The target is the beta-lactamase regulatory sensor-transducer BlaR1 from Bacillales.

Target sequence: MIKKNEKYELYGKTGTGIVNGKYNNGWFVGYVITNHDKYYFATHLSDGNPSGKNAELISEKILKEMGVLNGQ

Starting antibody Fv, with heavy (HC) and light (LC) chains each numbered sequentially: VH: DVQLVESGGGLVQPGGSRKLSCAASGFTFSDYRMHWVRQAPEKGLEWVAYIGIGGTNKYYADTVKGRFTISRDNPKNTLFLQMTSLRSEDTAMYYCARENFDEDVMALFMDVWGAGTTVTVSS VL: DIQLTQSPASLAVSLGQRVTISCRASESVTIFGMLVLQWYQQKPGQPPKLLIYAASNLHSGVPARFSGSGSGTDFSLNIHPVEEDDIAMYFCQQNFKYPYTFGGGTKLEIK

Predicted complex (target, then binder):
Amino acid sequence: MIKKNEKYELYGKTGTGIVNGKYNNGWFVGYVITNHDKYYFATHLSDGNPSGKNAELISEKILKEMGVLNGQ
Amino acid sequence: DVQLVESGGGLVQPGGSRKLSCAASGFTFSDYRMHWVRQAPEKGLEWVAYIGIGGTNKYYADTVKGRFTISRDNPKNTLFLQMTSLRSEDTAMYYCARENFDEDVMALFMDVWGAGTTVTVSS
Amino acid sequence: DIQLTQSPASLAVSLGQRVTISCRASESVTIFGMLVLQWYQQKPGQPPKLLIYAASNLHSGVPARFSGSGSGTDFSLNIHPVEEDDIAMYFCQQNFKYPYTFGGGTKLEIK
Repeated sequence: MIKKNEKYELYGKTGTGIVNGKYNNGWFVGYVITNHDKYYFATHLSDGNPSGKNAELISEKILKEMGVLNGQ
Repeated sequence: DVQLVESGGGLVQPGGSRKLSCAASGFTFSDYRMHWVRQAPEKGLEWVAYIGIGGTNKYYADTVKGRFTISRDNPKNTLFLQMTSLRSEDTAMYYCARENFDEDVMALFMDVWGAGTTVTVSS
Repeated sequence: DIQLTQSPASLAVSLGQRVTISCRASESVTIFGMLVLQWYQQKPGQPPKLLIYAASNLHSGVPARFSGSGSGTDFSLNIHPVEEDDIAMYFCQQNFKYPYTFGGGTKLEIK
């Protein structure tokens, strides 16, 4: 998965573990490139609604709150 | 055919300026990060700068920071390197390179290179 | 900055032999299973050409006699069997963090 714009370039991939027809864990691993640096991350979910998609969404929210996705 | 062609090199005095161009063809230029890499005569490779797809994400090697400016004109499929305050240490073959991505292994790599253009800084 | 030290600086081998070129990084270029090291070939008078990315993945069109291995700080490029067309300089490169850096190069000759 790739998301690119004027401020950042996010590269990542997801995985979802399913046990007994239910999401059991989710992960999102990757890096984001900005003017300042290349930031590596890994997010793992095992509770709540632990899908790879939710791991991706949470990772992006955290990166935004840290200011990484603002081109900073 | 995917191709990169550099131009704008030549002889320049110390303290002078020079603008290099890199013409891209055979691919959607605006989708790719681009790099400048240089090689002094009979020396190794030195990464100079990169530029993101939108032209605002830029990063420079410390050896050129403040003197060189990387830019791109996506409608014209052209990458640029504006060089100022040139020194003898900047004498090199300058290559432009396209960066590509393999999602399976999460890798970035420079898969297409131009033939280079030579800048010689001499008094 | 991450320094890449290649060895040997040069070597000469007979056609058909095995060559191993070493690249040692001053710090790990592996994170979360991602191997952030490439190999390039540069023949005389030509630009660099990508051979291997992410330590061991052959770029499209590269012959299977080239292979790469390693992780962390120690990486190798293997050529077996060596052919006349392999006379070149070989460079490792990391893009784990800025600035991107290259090894000093290894010159391969056929004796």

Nothing here was measured; every structure and every effect on binding is a prediction.

## Mutant 1

Q: Does combining HC A107->Y, HC L108->M and LC F96->W improve binding, or is it a liability?

A: It's a predicted liability. In CDR-H3, A107 grazes target Y31 and L108 packs against target Y11 and Y31. In CDR-L3, F96 rests on target Y40. Larger rings may crowd these aromatics, but the mutant cannot be placed reliably, and no single substitution can be blamed.

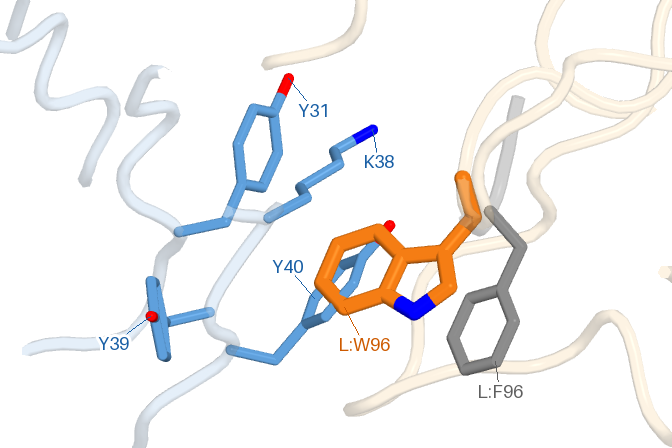
LC F96->W, laid onto the baseline pose near target Y31 and Y40, with the old side chain gray, the new one orange and the target blue. Dashes in these pictures mark polar contacts in a single prediction; the description keeps to bonds found in a majority of the models.

## Mutant 2

Q: Is LC F32->L a gain or a loss for binding?

A: Seemingly a loss, as modelled. This CDR-L1 ring lies across target Y40, F41 and A42. Leucine yields no dependable pose, perhaps because it cannot cover the strand as a flat ring does.

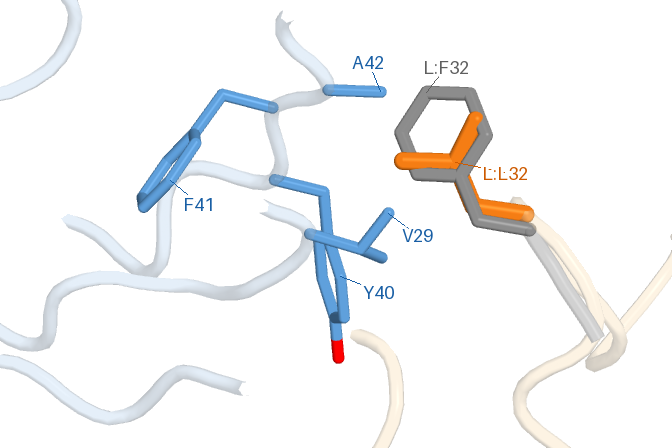
LC F32->L beside target V29, Y40, F41 and A42.

## Mutant 3

Q: What would you expect from HC G52->K?

A: Expect weaker binding. This CDR-H2 glycine just brushes target E9, so lysine might seem to offer a salt bridge. No convincing complex emerges, however, and there may be no room for a long side chain.

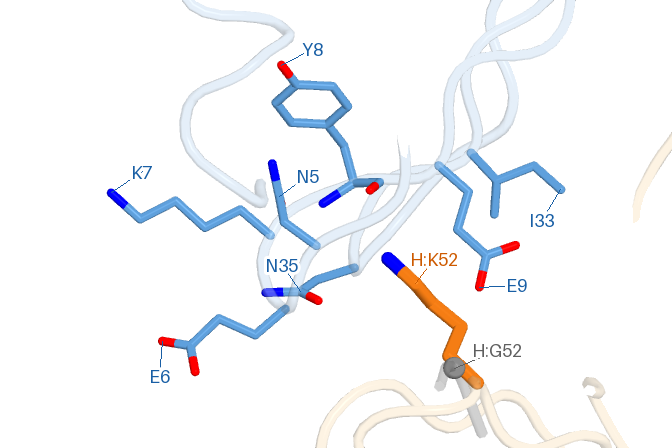
HC G52->K near target residues N5 to E9.

## Mutant 4

Q: Does HC I53->A favour or disfavour binding?

A: It is predicted to favour binding. In CDR-H2, isoleucine packs against target K4 and hydrogen-bonds to target E9 through its backbone, whereas alanine only skims both. HC T56 gains packing on target E6, while HC N57 loses it on target N35. Less bulk may let the loop settle better. This becomes the baseline.

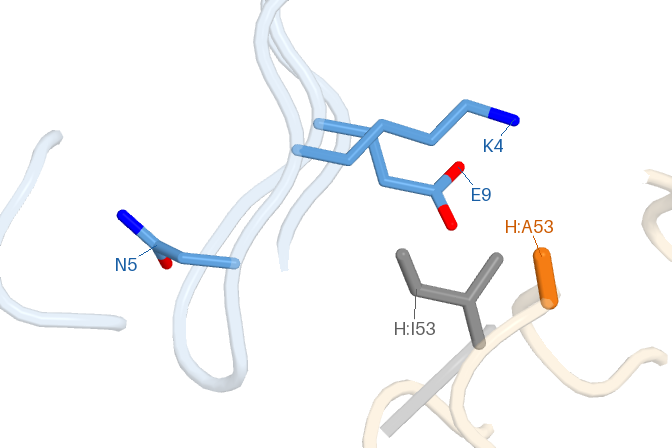
HC I53->A beside target K4, N5 and E9.

## Mutant 5

Q: Does HC A53->L strengthen the hold on the target?

A: No, predicted binding gets weaker, and the pose becomes uncertain. Alanine now beats both leucine and isoleucine, suggesting that a bulky hydrophobe is unwelcome beside the charged target residues K4 and E9.

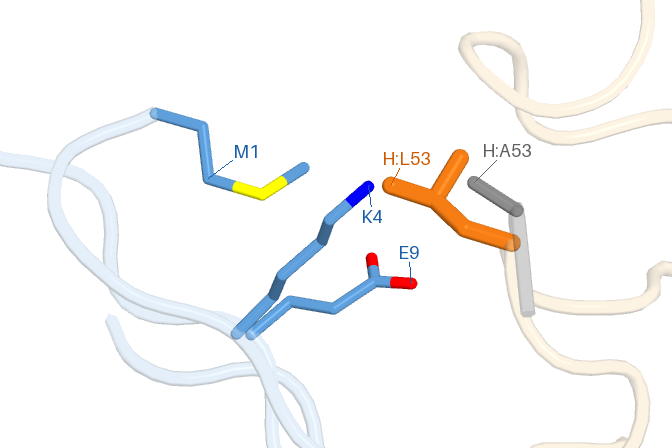
HC A53->L near target M1, K4 and E9.

## Mutant 6

Q: After LC V36->F, does the antibody bind more or less avidly?

A: More avidly, by prediction. Valine in CDR-L1 hardly reaches target K38 and Y40, while phenylalanine packs against target Y31 and Y40. Bridging two tyrosines plausibly outweighs the contact that LC M34 loses with Y40. The baseline takes on F36.

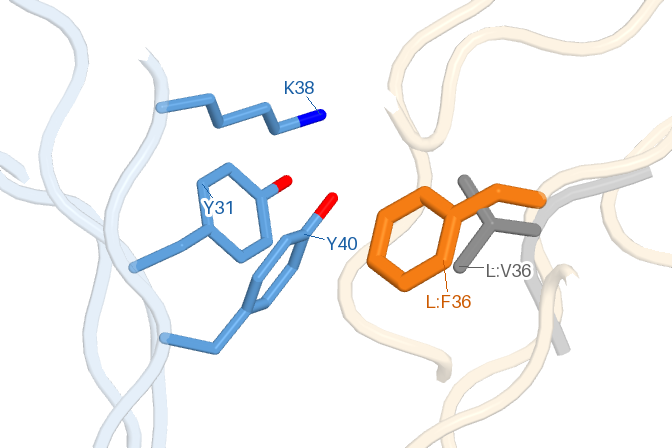
LC V36->F beside target Y31, K38 and Y40.

## Mutant 7

Q: Does LC Y98->Q improve binding, or is it a liability?

A: It improves predicted binding. The CDR-L3 tyrosine packs on target I33 and D37, while glutamine sits lightly against those two, T34 and K38. HC T56 gains a backbone hydrogen bond to target N35 and LC M34 regains target Y40, but HC Y59 leaves target N35 and H36. A flexible amide may suit this polar loop, though the contacts give no clear explanation. Q98 is kept.

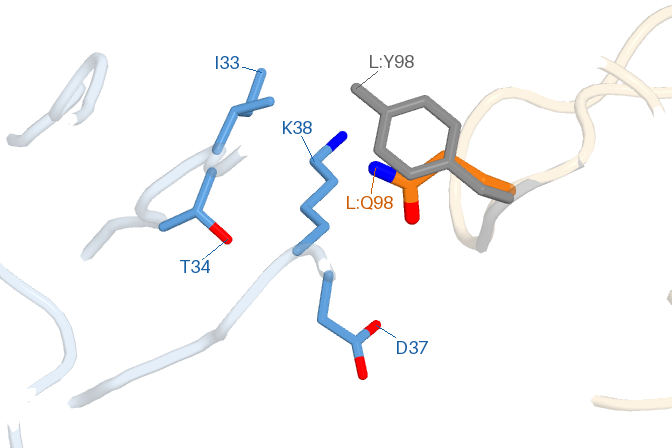
LC Y98->Q near target I33, T34, D37 and K38.

## Mutant 8

Q: Is the combination of HC A53->N, HC E103->M and LC F32->I a gain or a loss?

A: A large predicted loss. N53 adds packing and a hydrogen bond with target K4, although HC D31 loses its own bond there. In CDR-H3, methionine gives up the hydrogen bond from E103 to the backbone of target M1. LC I32 loses the ring's broad packing on target V29 and Y40 to A42. Any of the three could contribute.

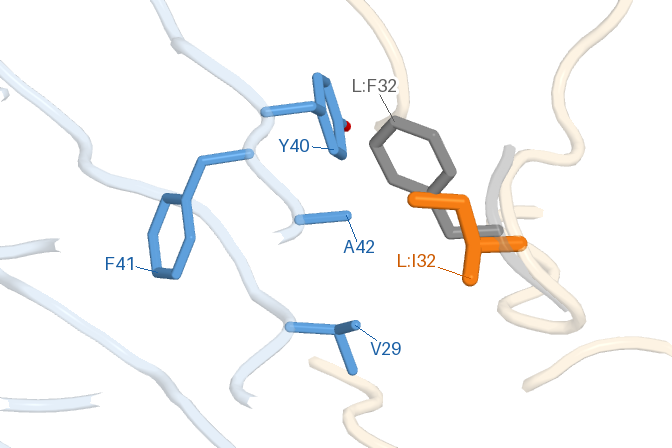
LC F32->I beside target V29, Y40, F41 and A42.

## Mutant 9

Q: What would you expect from HC F101->Y?

A: Expect weaker binding, probably. Either ring in this CDR-H3 position packs against target I2 and Y11. With tyrosine, HC N57 gains a hydrogen bond to target N35, but HC M106 slips off Y11. The added hydroxyl may disturb this hydrophobic cluster.

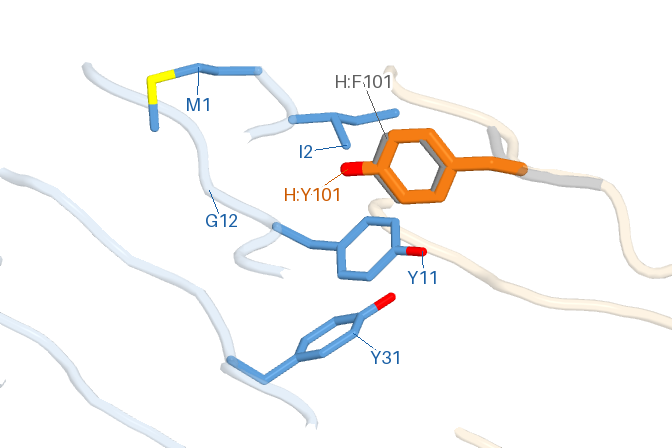
HC F101->Y near target I2, Y11 and Y31.

## Mutant 10

Q: Does HC E103->L favour or disfavour binding?

A: It strongly disfavours predicted binding, and no trustworthy pose remains. Like methionine earlier, leucine cannot replace glutamate's hydrogen bond to the backbone of target M1. This suggests that the position needs a polar tip.

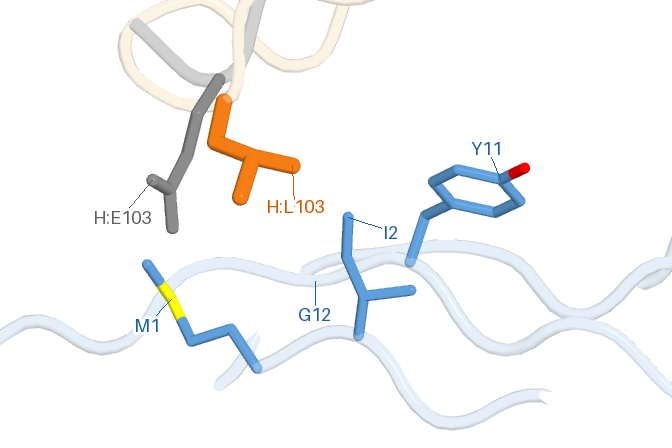
HC E103->L near target M1, I2, Y11 and G12.

## Mutant 11

Q: Do HC A107->V, HC L108->Q and LC F36->P together strengthen the hold?

A: No, modelled binding gets weaker. V107 only grazes target Y31, as alanine does. Q108 hydrogen-bonds to Y31 but loses leucine's packing on target Y11, and P36 gives up the ring's packing on target Y31 and Y40. Contacts elsewhere shift both ways. Poorer cover of the tyrosines is a likely cause, though no substitution is isolated.

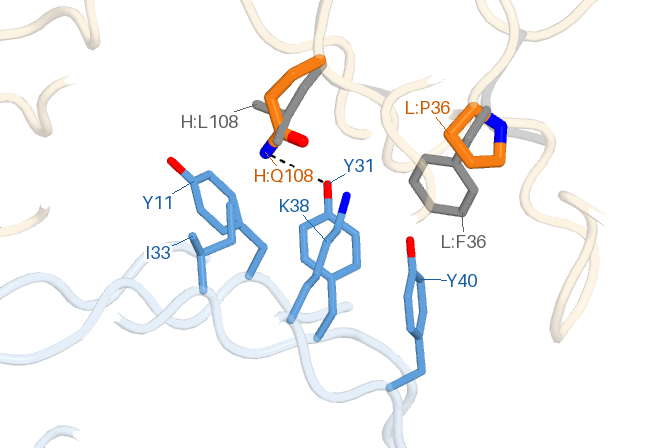
HC L108->Q and LC F36->P around target Y11, Y31 and Y40.

## Mutant 12

Q: After HC Y50->F, does the antibody bind more or less avidly?

A: Apparently neither; predicted binding looks about the same. Both CDR-H2 rings pack against target I33, so the hydroxyl seems dispensable. Added packing by HC Y59 on target N35 and LC Q98 on target D37 brings no clear benefit, and the baseline keeps tyrosine.

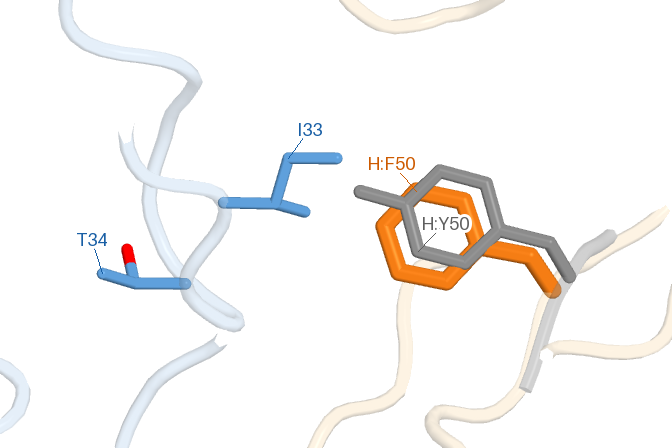
HC Y50->F beside target I33 and T34.

## Mutant 13

Q: Does combining HC R33->E, HC N57->T and LC F36->V improve binding, or is it a liability?

A: It's a severe predicted liability, with no credible pose. R33 in CDR-H1 forms a salt bridge with target E9, which glutamate would be expected to repel. N57 lightly contacts the target loops around E6 and N35, and V36 undoes an earlier gain. The charge reversal is a natural suspect, but it is not tested alone.

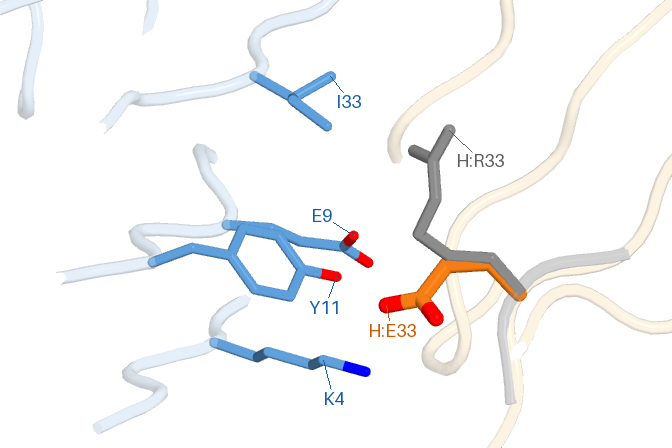
HC R33->E, laid onto the baseline pose near target K4, E9, Y11 and I33.

## Mutant 14

Q: Is HC E103->Q a gain or a loss for binding?

A: Seemingly a wash, as computed. Glutamine keeps the hydrogen bond to the backbone of target M1. Set beside the leucine result, this suggests that the bond matters more than the charge. The baseline retains glutamate.

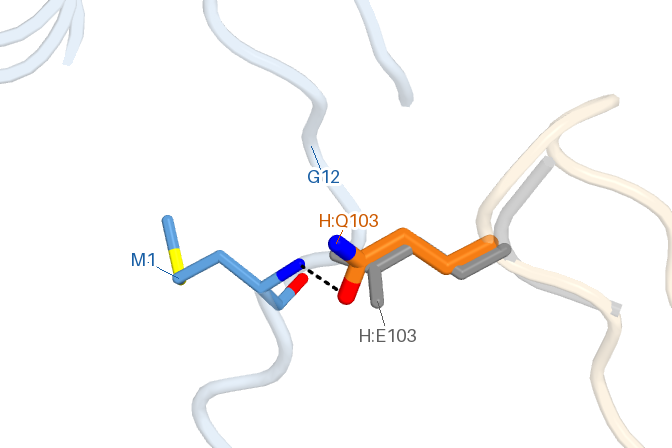
HC E103->Q near target M1 and G12.

## Mutant 15

Q: What would you expect from HC Y50->F, HC G55->S and HC T56->G together?

A: Expect stronger binding, probably. In CDR-H2, F50 still packs on target I33, and S55 brushes target E6. G56 loses threonine's packing on E6 but bonds to E6 and target N35 through its backbone. HC N57 gains a backbone-to-backbone hydrogen bond with E6 and another bond to N35. HC Y59 also packs on N35, while LC M34 loses target Y40.

Since Y50->F alone is neutral, the gain may come from a loop reshaped at positions 55 and 56, whose effects cannot be separated. All three substitutions are kept.

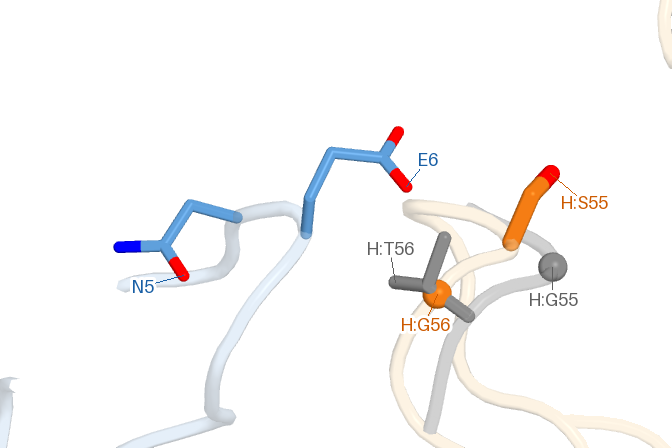
HC T56->G and HC G55->S beside target N5 and E6.

## The resulting design

Mutant 15 is the best overall, carrying HC Y50->F, I53->A, G55->S and T56->G with LC V36->F and Y98->Q. It is predicted to bind far better than the start, with moderate confidence in the modelled interface.

Final sequence: VH: DVQLVESGGGLVQPGGSRKLSCAASGFTFSDYRMHWVRQAPEKGLEWVAFIGAGSGNKYYADTVKGRFTISRDNPKNTLFLQMTSLRSEDTAMYYCARENFDEDVMALFMDVWGAGTTVTVSS VL: DIQLTQSPASLAVSLGQRVTISCRASESVTIFGMLFLQWYQQKPGQPPKLLIYAASNLHSGVPARFSGSGSGTDFSLNIHPVEEDDIAMYFCQQNFKQPYTFGGGTKLEIK

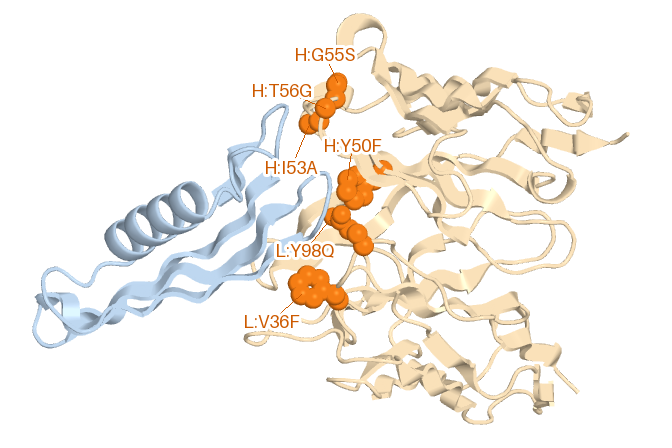
The final complex, with the target pale blue, the binder pale orange and the changed side chains as orange spheres.

## What this target wants

The predictions favour hydrophobic cover for the target's strands. Phenylalanines at LC 32, 36 and 96 gather around target Y40, while HC F101, M106 and L108 cover target Y11 and its neighbours I2 and Y31. A ring at HC 50 rests on target I33, with or without a hydroxyl.

The polar edges appear to want polar partners: HC R33 for target E9, glutamate or glutamine at HC 103 for the backbone of target M1, and glutamine at LC 98 near target D37. The favoured CDR-H2 has small residues at 52, 53, 55 and 56, and meets target E6 and N35 largely through its backbone.

The predictions argue against bulk at HC 52 or 53, aliphatic replacements for the rings at LC 32 and 36, tyrosine at HC 101, a hydrophobe at HC 103 and, less certainly, an acid facing target E9.